The target is a DUF6572 domain-containing protein from Motilimonas.

Target sequence: MSIEQIDQIDLISIDQANETLVLTILDTLPWDDEDVHLFALQCKINKYLDFIKTGEVYQAEPEAQGMRMAIELICKYRPHQAATEFLAKVETMLYDDTRVKFNYGPNLSTGYLDADS

Starting antibody Fv, numbered sequentially along each chain: VH: EVQLQESGPSLVKPSQTLSLTCSVTGDSVTSRMWSWIRKFPGNKLEYMGYILVNGATNYHPSLKSRISITRDTSKNQHYLQLSSVTTEDTATYYCANIFGRYWGEGTLVTVSA VL: DIVLTQSPATLSVTPGDSVSLSCRASQSVLVALHWYQQKSHESPRLLIKYLSQSVSGIPSRFSGSGSGTDFTLSINSVETEDFGMYFCQQSYSDDATFGGGTKLEIK

Modelled complex:
């Protein structure tokens, strides 16, 4: 769906090869200078972390017991500098605090799209 | 160029509802996330709550039973309502956007019999 | 509830000094830590967002740093216009807590 629905988990999947449960954020918003997007993303990440920390993830996917946890952000548009700094810090701090891996990038089929076309 | 201006009563009696208006100029009220913050005597700030671009709200847990933040796109305003006030609600009330890049001047509201 | 503890409560300095203001969170706020200034008789203003991100119109002498629960606002070469109150604020939890503030005053 979209980052605008800050209280939803967009996708849940299992990477069997790495024994990892992957929670995917689908981000279709263009990047703005007024931090609307960054705030929505922060809220979405918080919801995902709470989903893991409360154990709701195991109610949704019982086979995830004992697996590693990852959050994957799929961005339609290339993050600007402020967003890139935000995401880099999330990656480091999230892993240090909780051992949850965080990564981001485009949809591999389409790459990043141009917001001003 | 975004400008915010609070308006409303400066004196409210206990048990009444405090109603404040924030008038927005220089941008659409639906294009940003708006918040209300209050400053108590003694320089303590409280983030009361906010309204998102999609209209969803989030409120400080201690206030959620008596607070409402709403907006009116035709008047380009957003509003704070706080019901069942006591003297402990005496504060300077600010409207702002969610990260406080833009602030109103603030309005002192005194709750007194 | 996330408590933000700011220290020191008051910091007396001479213009030209460089200073650091501390904010400690009772639990992780991830990256959602922001800094505000409020001068006498003015509304607060945002100085730093998301730990260390610059805000348009804010002098470059203000910078933020930190990780996890320990955060710092640095002011390089304090100017006379910088005296006032400084607050940290977290937007990680629903209570969106402010710290108690640090007063920066002329020595």
């Amino acid at each position: 769906m979209s980052i605008e629905q800050i209280d939803q988990i967009d996708l849940i999947s299992i990477d069997q090869a790495n024994e990892t449960l992957v929670l995917t954020i689908l981000d279709t918003l263009p990047w703005d200078d007024e931090d609307v997007h960054l705030f929505a993303l922060q809220c979405k990440i918080n919801k995902y972390l709470d989903f893991i920390k409360t154990g709701e993830v195991y109610q949704a996917e019982p086979e995830a017991q004992g697996m590693r946890m990852a959050i994957e952000l799929i961005c339609k548009y290339r993050p600007h500098q402020a967003a890139t700094e935000f995401l880099a810090k999330v990656e480091t701090m999230l892993y240090d605090d909780t051992r949850v891996k965080f990564n981001y990038g485009p949809n591999l089929s389409t790459g990043y799209l141009d917001a001003d076309s | 160029e975004v400008q915010l201006q609070e308006s409303g009563p400066s004196l409210v009696k206990p048990s009444q509802t405090l109603s404040l208006t924030c008038s927005v100029t220089g941008d659409s009220v639906t294009s940003r996330m708006w918040s209300w913050i209050r400053k108590f005597p003694g320089n303590k700030l409280e983030y009361m709550g906010y309204i998102l671009v999609n209209g969803a709200t989030n409120y400080h847990p201690s206030l959620k039973s008596r607070i409402s933040i709403t907006r009116d796109t035709s008047k380009n305003q957003h509003y704070l309502q706080l019901s069942s006030v006591t003297t402990e609600d005496t504060a300077t009330y600010y409207c702002a956007n969610i990260f406080g890049r833009y602030w109103g001047e603030g309005t002192l509201v005194t709750v007194s019999a | 509830d996330i408590v933000l503890t700011q220290s020191p409560a008051t910091l007396s300095v001479t213009p030209g000094d460089s200073v650091s203001l501390s904010c400690r969170a009772s639990q992780s706020v991830l990256v959602a830590l922001h800094w505000y200034q409020q001068k006498s008789h003015e509304s607060p203003r945002l100085l730093i967002k998301y730990l260390s991100q610059s805000v348009s119109g804010i002098p470059s002498r203000f910078s933020g740093s930190g990780s996890g629960t320990d955060f710092t606002l640095s002011i390089n070469s304090v100017e006379t216009e910088d005296f006032g109150m400084y607050f940290c604020q977290q937007s990680y939890s629903d209570d969106a807590t402010f710290g108690g503030g640090t007063k920066l005053e002329i020595k």

All structures and binding outcomes described here are computational estimates, and none has been measured.

## Step 1

Replacing VH Arg32 with Ala, VH Leu52 with Ile and VL Ala32 with Pro leaves computed binding about level with the starting template. VH Ala32 gives up the salt bridge to target Glu34, VH Ile52 only grazes target Ile6 and Phe39, and VL Pro32 keeps the packing against target Gln42. The salt bridge appears dispensable in this combination. The template is unchanged.

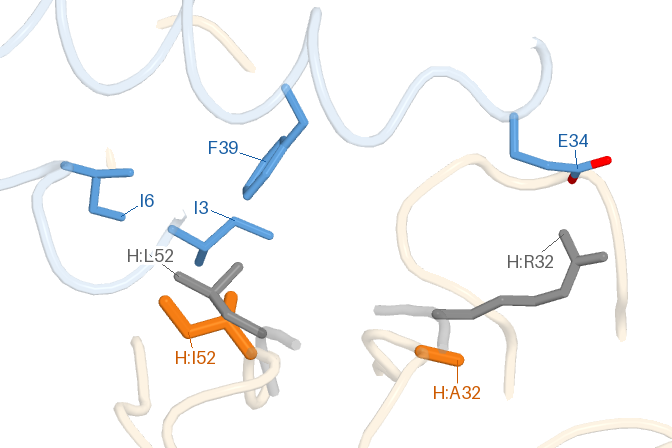
VH Leu52 to Ile and VH Arg32 to Ala near target Ile6, Glu34 and Phe39, with old side chains gray, new ones orange and target residues blue. In every panel, a dashed line is a polar contact in that particular model; only those that persist from model to model count as bonds in the text.

## Step 2

VL Leu30 to Ala is predicted to weaken binding sharply and is not kept. In the template, this CDR-L1 leucine lies against the helical target residues Met93 and Leu94. The variant cannot be placed reliably on the target, but a methyl group is probably too short to cover this hydrophobic patch.

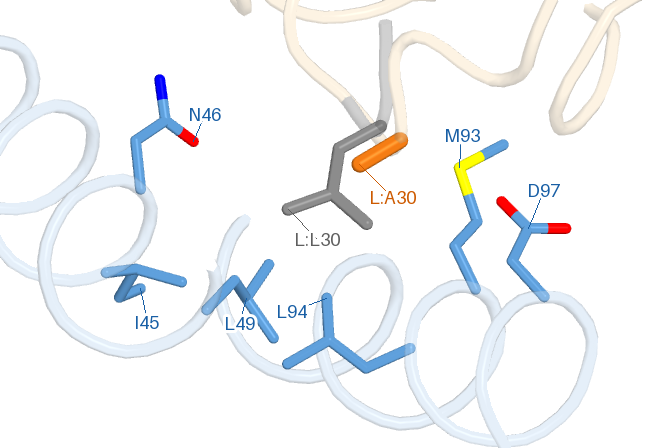
VL Leu30 to Ala, with target Leu49, Met93, Leu94 and Asp97.

## Step 3

With VL Gln53 to Glu, computed binding hardly moves. The CDR-L2 glutamine packs against target Ala82 and hydrogen-bonds to its backbone. Glutamate instead bonds to the backbone of target Phe86 and forms a salt bridge with target Lys89, but also approaches the like charge of target Glu85. Attraction and repulsion may cancel, and the template stands.

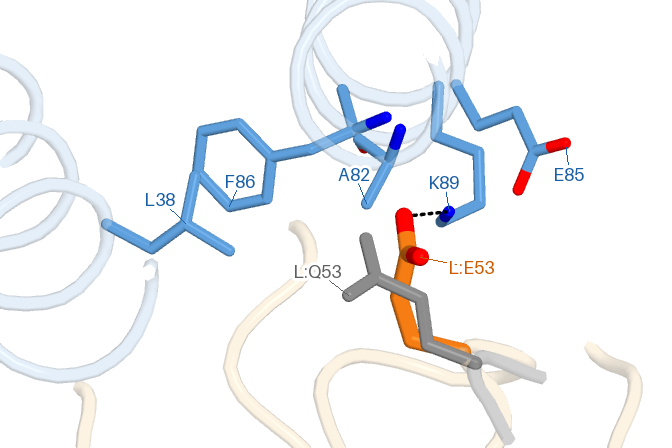
VL Gln53 to Glu, with target Ala82, Glu85, Phe86 and Lys89.

## Step 4

The variant combining VL Leu30 to Ala with VL Leu51 to Ser is expected to be a much weaker binder and is dropped. Both leucines contact target Met93 in the template, and without them no dependable complex emerges. Since VL Ala30 alone has this effect, the step says little about the serine.

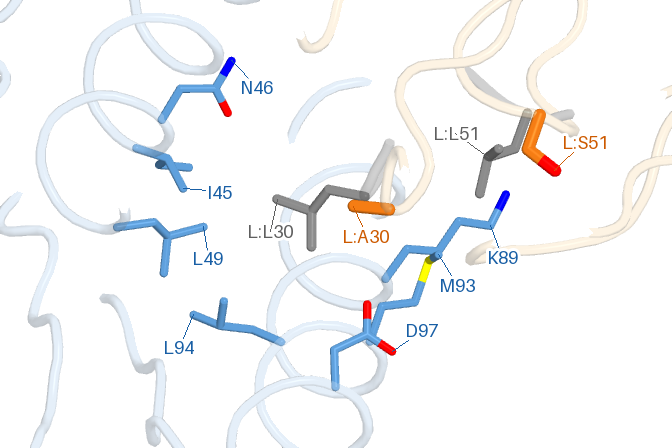
VL Leu30 to Ala and VL Leu51 to Ser, laid onto the template's pose near target Lys89, Met93 and Leu94.

## Step 5

VH Tyr50 to Asp, together with VL Ser52 to Asn, scores far below the template and is set aside. The tyrosine packs against target Phe39 and the serine hydrogen-bonds to target Lys89, whereas the variant's binding mode is uncertain. A carboxylate would be a poor neighbor for a phenyl ring, although the two replacements are not separated.

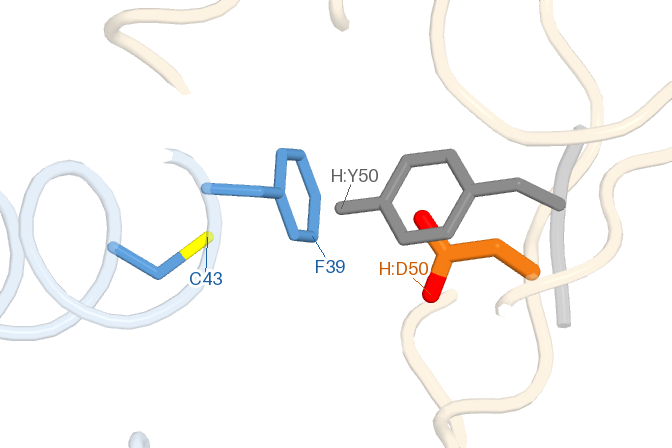
VH Tyr50 to Asp, with target Phe39 and Cys43.

## Step 6

Computed binding goes down steeply with VH Tyr50 to Leu, VH Phe99 to Trp and VL Tyr50 to Lys. In the template, both VH residues meet target Phe39, while VL Tyr50 covers target Leu38, Gln42 and Phe86 and hydrogen-bonds to Gln42. The variant has no trustworthy placement and is discarded. Lysine may suit that largely nonpolar site poorly, but either VH replacement could contribute.

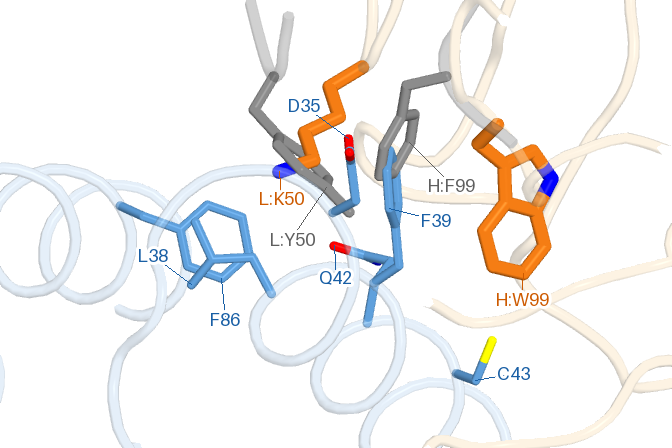
VL Tyr50 to Lys and VH Phe99 to Trp, with target Leu38, Phe39, Gln42 and Phe86.

## Step 7

VL Tyr50 to Arg and VL Ser52 to Thr are together expected to hurt binding severely, so the template stays. Again the complex cannot be modelled reliably. Threonine retains the hydroxyl that the serine offers to target Lys89, so the likelier cause is exchanging an aromatic ring for a flexible, charged chain beside target Leu38 and Phe86.

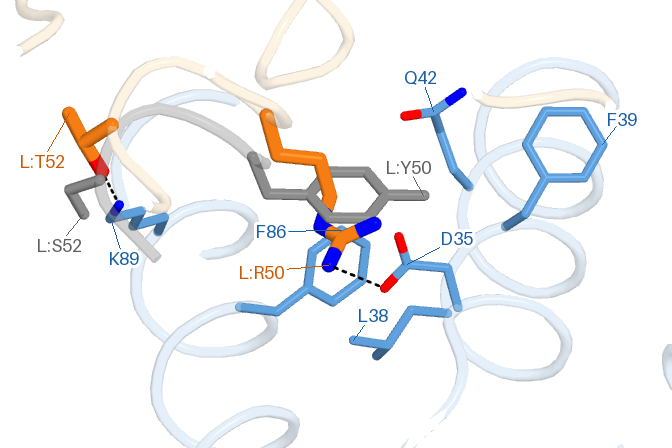
VL Tyr50 to Arg and VL Ser52 to Thr, with target Leu38, Gln42, Phe86 and Lys89.

## Step 8

VH Leu52 to Met makes little difference to predicted binding and is not adopted. The CDR-H2 side chain trades packing against target Phe39 for packing against target Ile6, in a loop. Taken with the isoleucine of step 1, this suggests a position that tolerates several hydrophobic shapes.

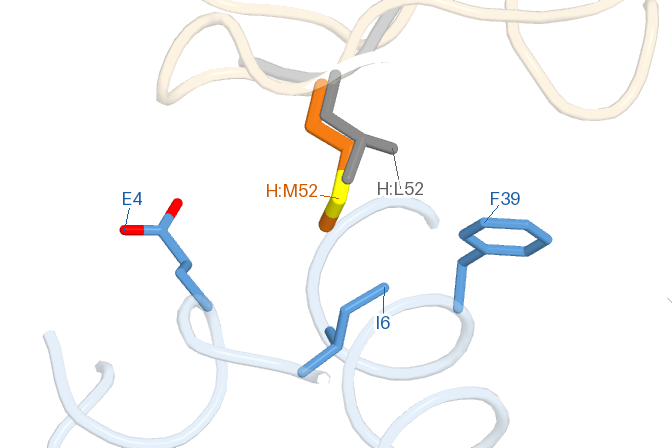
VH Leu52 to Met, with target Glu4, Ile6 and Phe39.

## Step 9

VH Ile98 to Trp is predicted to weaken binding, and the template is retained. Both side chains pack against target Phe39 from CDR-H3, but with tryptophan present, VH Leu52 loses its own contact with that ring. That loss is tolerated in step 8, so the more plausible cause is crowding by the bulky indole.

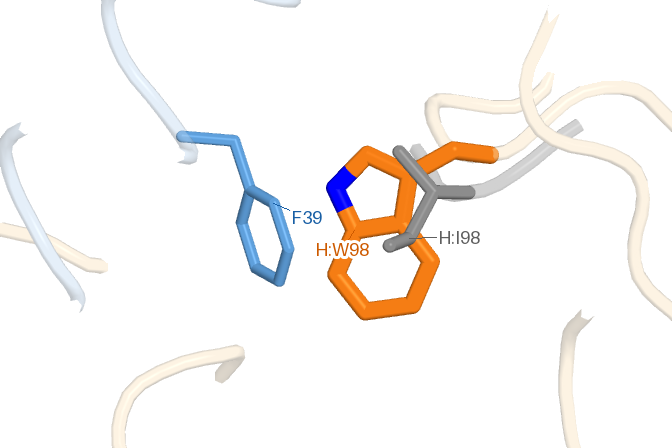
VH Ile98 to Trp, with target Phe39.

## Step 10

The combination of VL Ser28 to Asn, VL Val31 to Leu and VL Tyr92 to Gly scores about the same as the template, which remains in place. VL Asn28 preserves the hydrogen bond to target Asp97. VL Leu31 stays on target Phe86 and Lys89 while exchanging Val90 for Met93. VL Gly92 gives up packing against target Asn46 but keeps the backbone hydrogen bond to it, which needs no side chain.

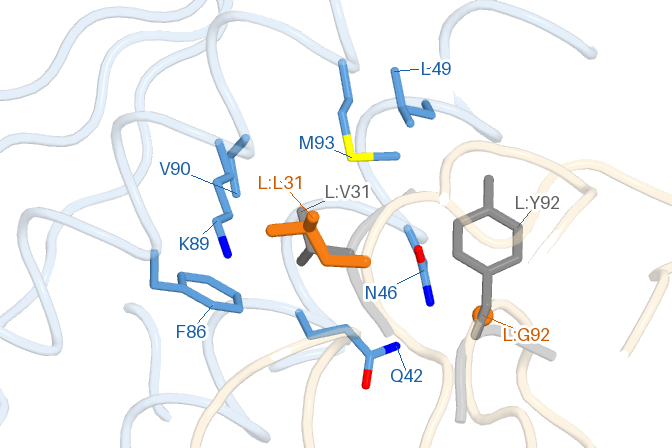
VL Val31 to Leu and VL Tyr92 to Gly, with target Asn46, Phe86, Lys89, Val90 and Met93.

## Step 11

VL Leu30 to Tyr with VL Ala96 to Tyr is predicted to strengthen binding, and this variant becomes the template. VL Tyr30 keeps the leucine's contacts with target Met93 and Leu94, extends to Leu49 and hydrogen-bonds to Asp97. VL Tyr96 brushes target Phe39, where alanine has no lasting contact. Elsewhere, VH Arg101 gains a salt bridge to target Asp35 and VH Tyr50 leaves Phe39. Broader coverage by VL Tyr30 is a plausible explanation, though neither replacement is tested alone.

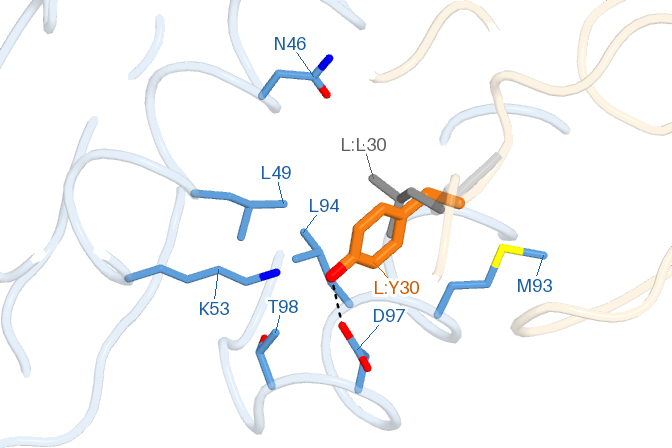
VL Leu30 to Tyr, with target Leu49, Met93, Leu94 and Asp97.

## Step 12

A variant carrying VH Phe99 to Leu, VL Ser28 to Asp and VL Tyr30 to Arg scores far below the new template and is not kept. It yields no reliable complex, so any explanation rests on the template's contacts. VL Asp28 would face the like charge of target Asp97, and VL Arg30 would bring a charge onto the hydrophobic patch. The effect of shortening VH Phe99, which contacts target Asp35, Val36 and Phe39, cannot be separated from these.

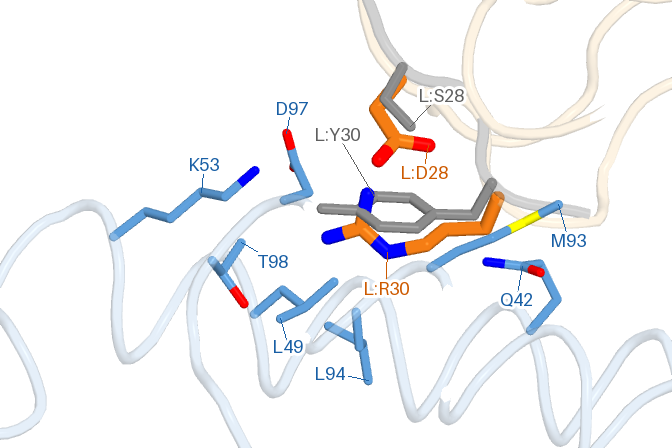
VL Tyr30 to Arg and VL Ser28 to Asp, laid onto the template's pose near target Leu49, Met93, Leu94 and Asp97.

## Step 13

With VL Tyr92 to Gly alone, computed binding goes up, and the replacement is carried forward. The tyrosine packs against target Asn46 and bonds to it through the backbone, whereas glycine makes only a glancing contact. VL Ser28 takes over the hydrogen bond to target Asp97 from VL Tyr30, and VH Leu52 returns to target Phe39. These contacts do not clearly explain the gain. Removing the ring may make room for VL Tyr30, which is absent in step 10, where glycine accompanies no net change.

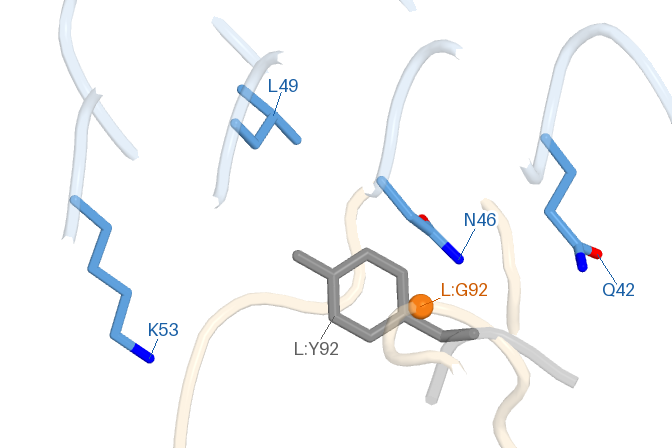
VL Tyr92 to Gly, with target Gln42, Asn46, Leu49 and Lys53.

## Step 14

VL Tyr50 to Met plus VL Gln53 to Glu is expected to give a much weaker binder, so the step 13 template stays. Methionine still covers target Leu38, Gln42 and Phe86 but lacks the hydrogen bond to Gln42. VL Glu53 pairs with target Lys89, while VH Arg101 and VL Lys49 lose their salt bridges to target Asp35. Because the glutamate has little effect in step 3, albeit on an earlier template, loss of the tyrosine ring is the likelier cause.

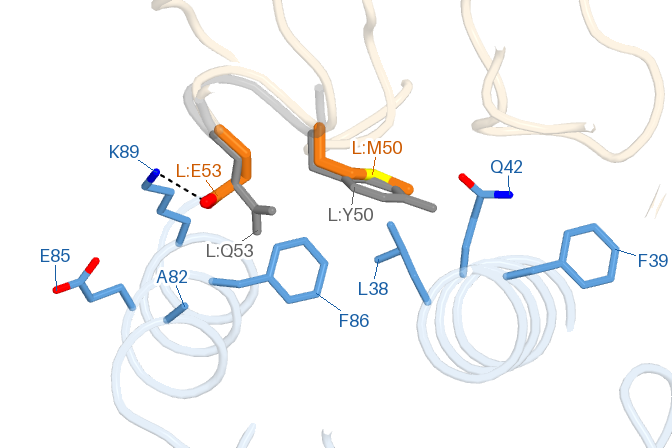
VL Tyr50 to Met and VL Gln53 to Glu, with target Leu38, Gln42, Phe86 and Lys89.

## Step 15

VH Ile98 to Ser, VH Phe99 to Leu and VL Leu51 to Ile are together expected to help binding, and all are kept. The smaller CDR-H3 residues still meet target Phe39, and VH Leu99 retains target Asp35 while releasing Val36. VL Ile51 stays on target Met93 but leaves Lys89. VH Arg32, Met33 and Arg101 gain packing against target Val36, Cys43 and Glu34, respectively.

A slimmer CDR-H3 may let its neighbors settle closer, consistent with step 9, but no replacement is isolated. VL Tyr50 loses its hydrogen bond to target Gln42 here, suggesting that its ring matters more than that bond.

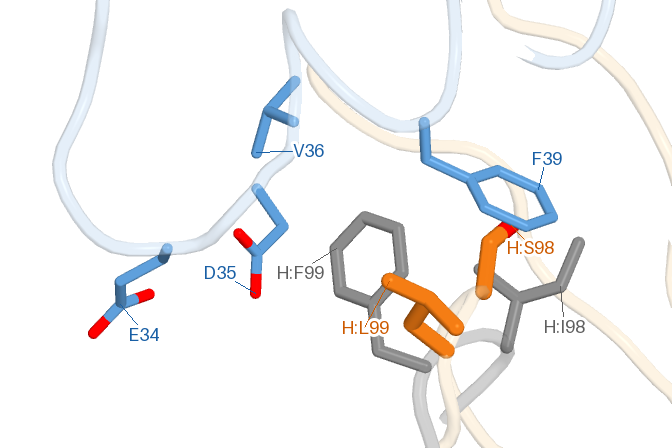
VH Phe99 to Leu and VH Ile98 to Ser, with target Glu34, Asp35, Val36 and Phe39.

## Final design and target preferences

The step 15 variant is the best overall, with a confidently modelled interface and predicted binding far above the start. It carries VH Ser98 and Leu99, and VL Tyr30, Ile51, Gly92 and Tyr96.

Final sequence: VH: EVQLQESGPSLVKPSQTLSLTCSVTGDSVTSRMWSWIRKFPGNKLEYMGYILVNGATNYHPSLKSRISITRDTSKNQHYLQLSSVTTEDTATYYCANSLGRYWGEGTLVTVSA VL: DIVLTQSPATLSVTPGDSVSLSCRASQSVYVALHWYQQKSHESPRLLIKYISQSVSGIPSRFSGSGSGTDFTLSINSVETEDFGMYFCQQSGSDDYTFGGGTKLEIK

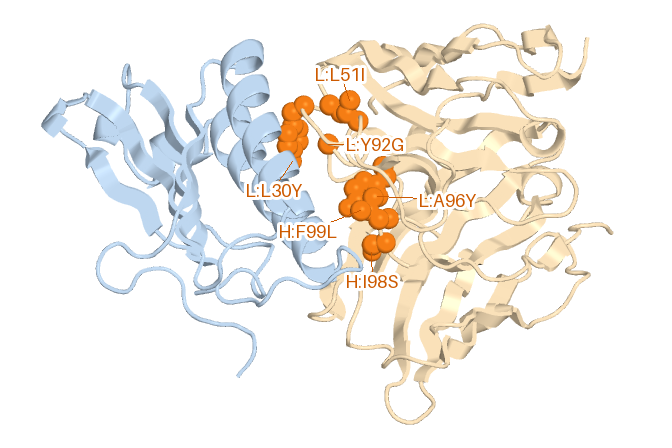
The final complex, with the target pale blue, the binder pale orange and side chains that differ from the start as orange spheres.

The predictions favor a large, uncharged side chain at VL position 30. The final tyrosine packs against target Ile45, Leu49, Val90 and Leu94 and hydrogen-bonds to Gln42 and Asn46. They also favor keeping VL Tyr50 over target Leu38, Gln42 and Phe86, since every variant replacing it scores far lower, though always alongside other changes. VL Val31 and Ile51 add aliphatic cover on target Phe86, Val90 and Met93, and glycine is preferred at VL position 92 once VL Tyr30 is present.

Around target Phe39, the best model places modest side chains at VH positions 98 and 99, supported by VH Met33 and VL Tyr96. VH Arg32, VH Arg101 and VL Lys49 meet the acidic target loop at Glu34 and Asp35, while VL Ser28 hydrogen-bonds to target Asp97.

The clearest things to avoid, according to the predictions, are alanine at VL position 30 and tryptophan at VH position 98. On the less direct evidence of combined replacements, they also disfavor charged residues on the hydrophobic patches and an acidic residue facing target Asp97.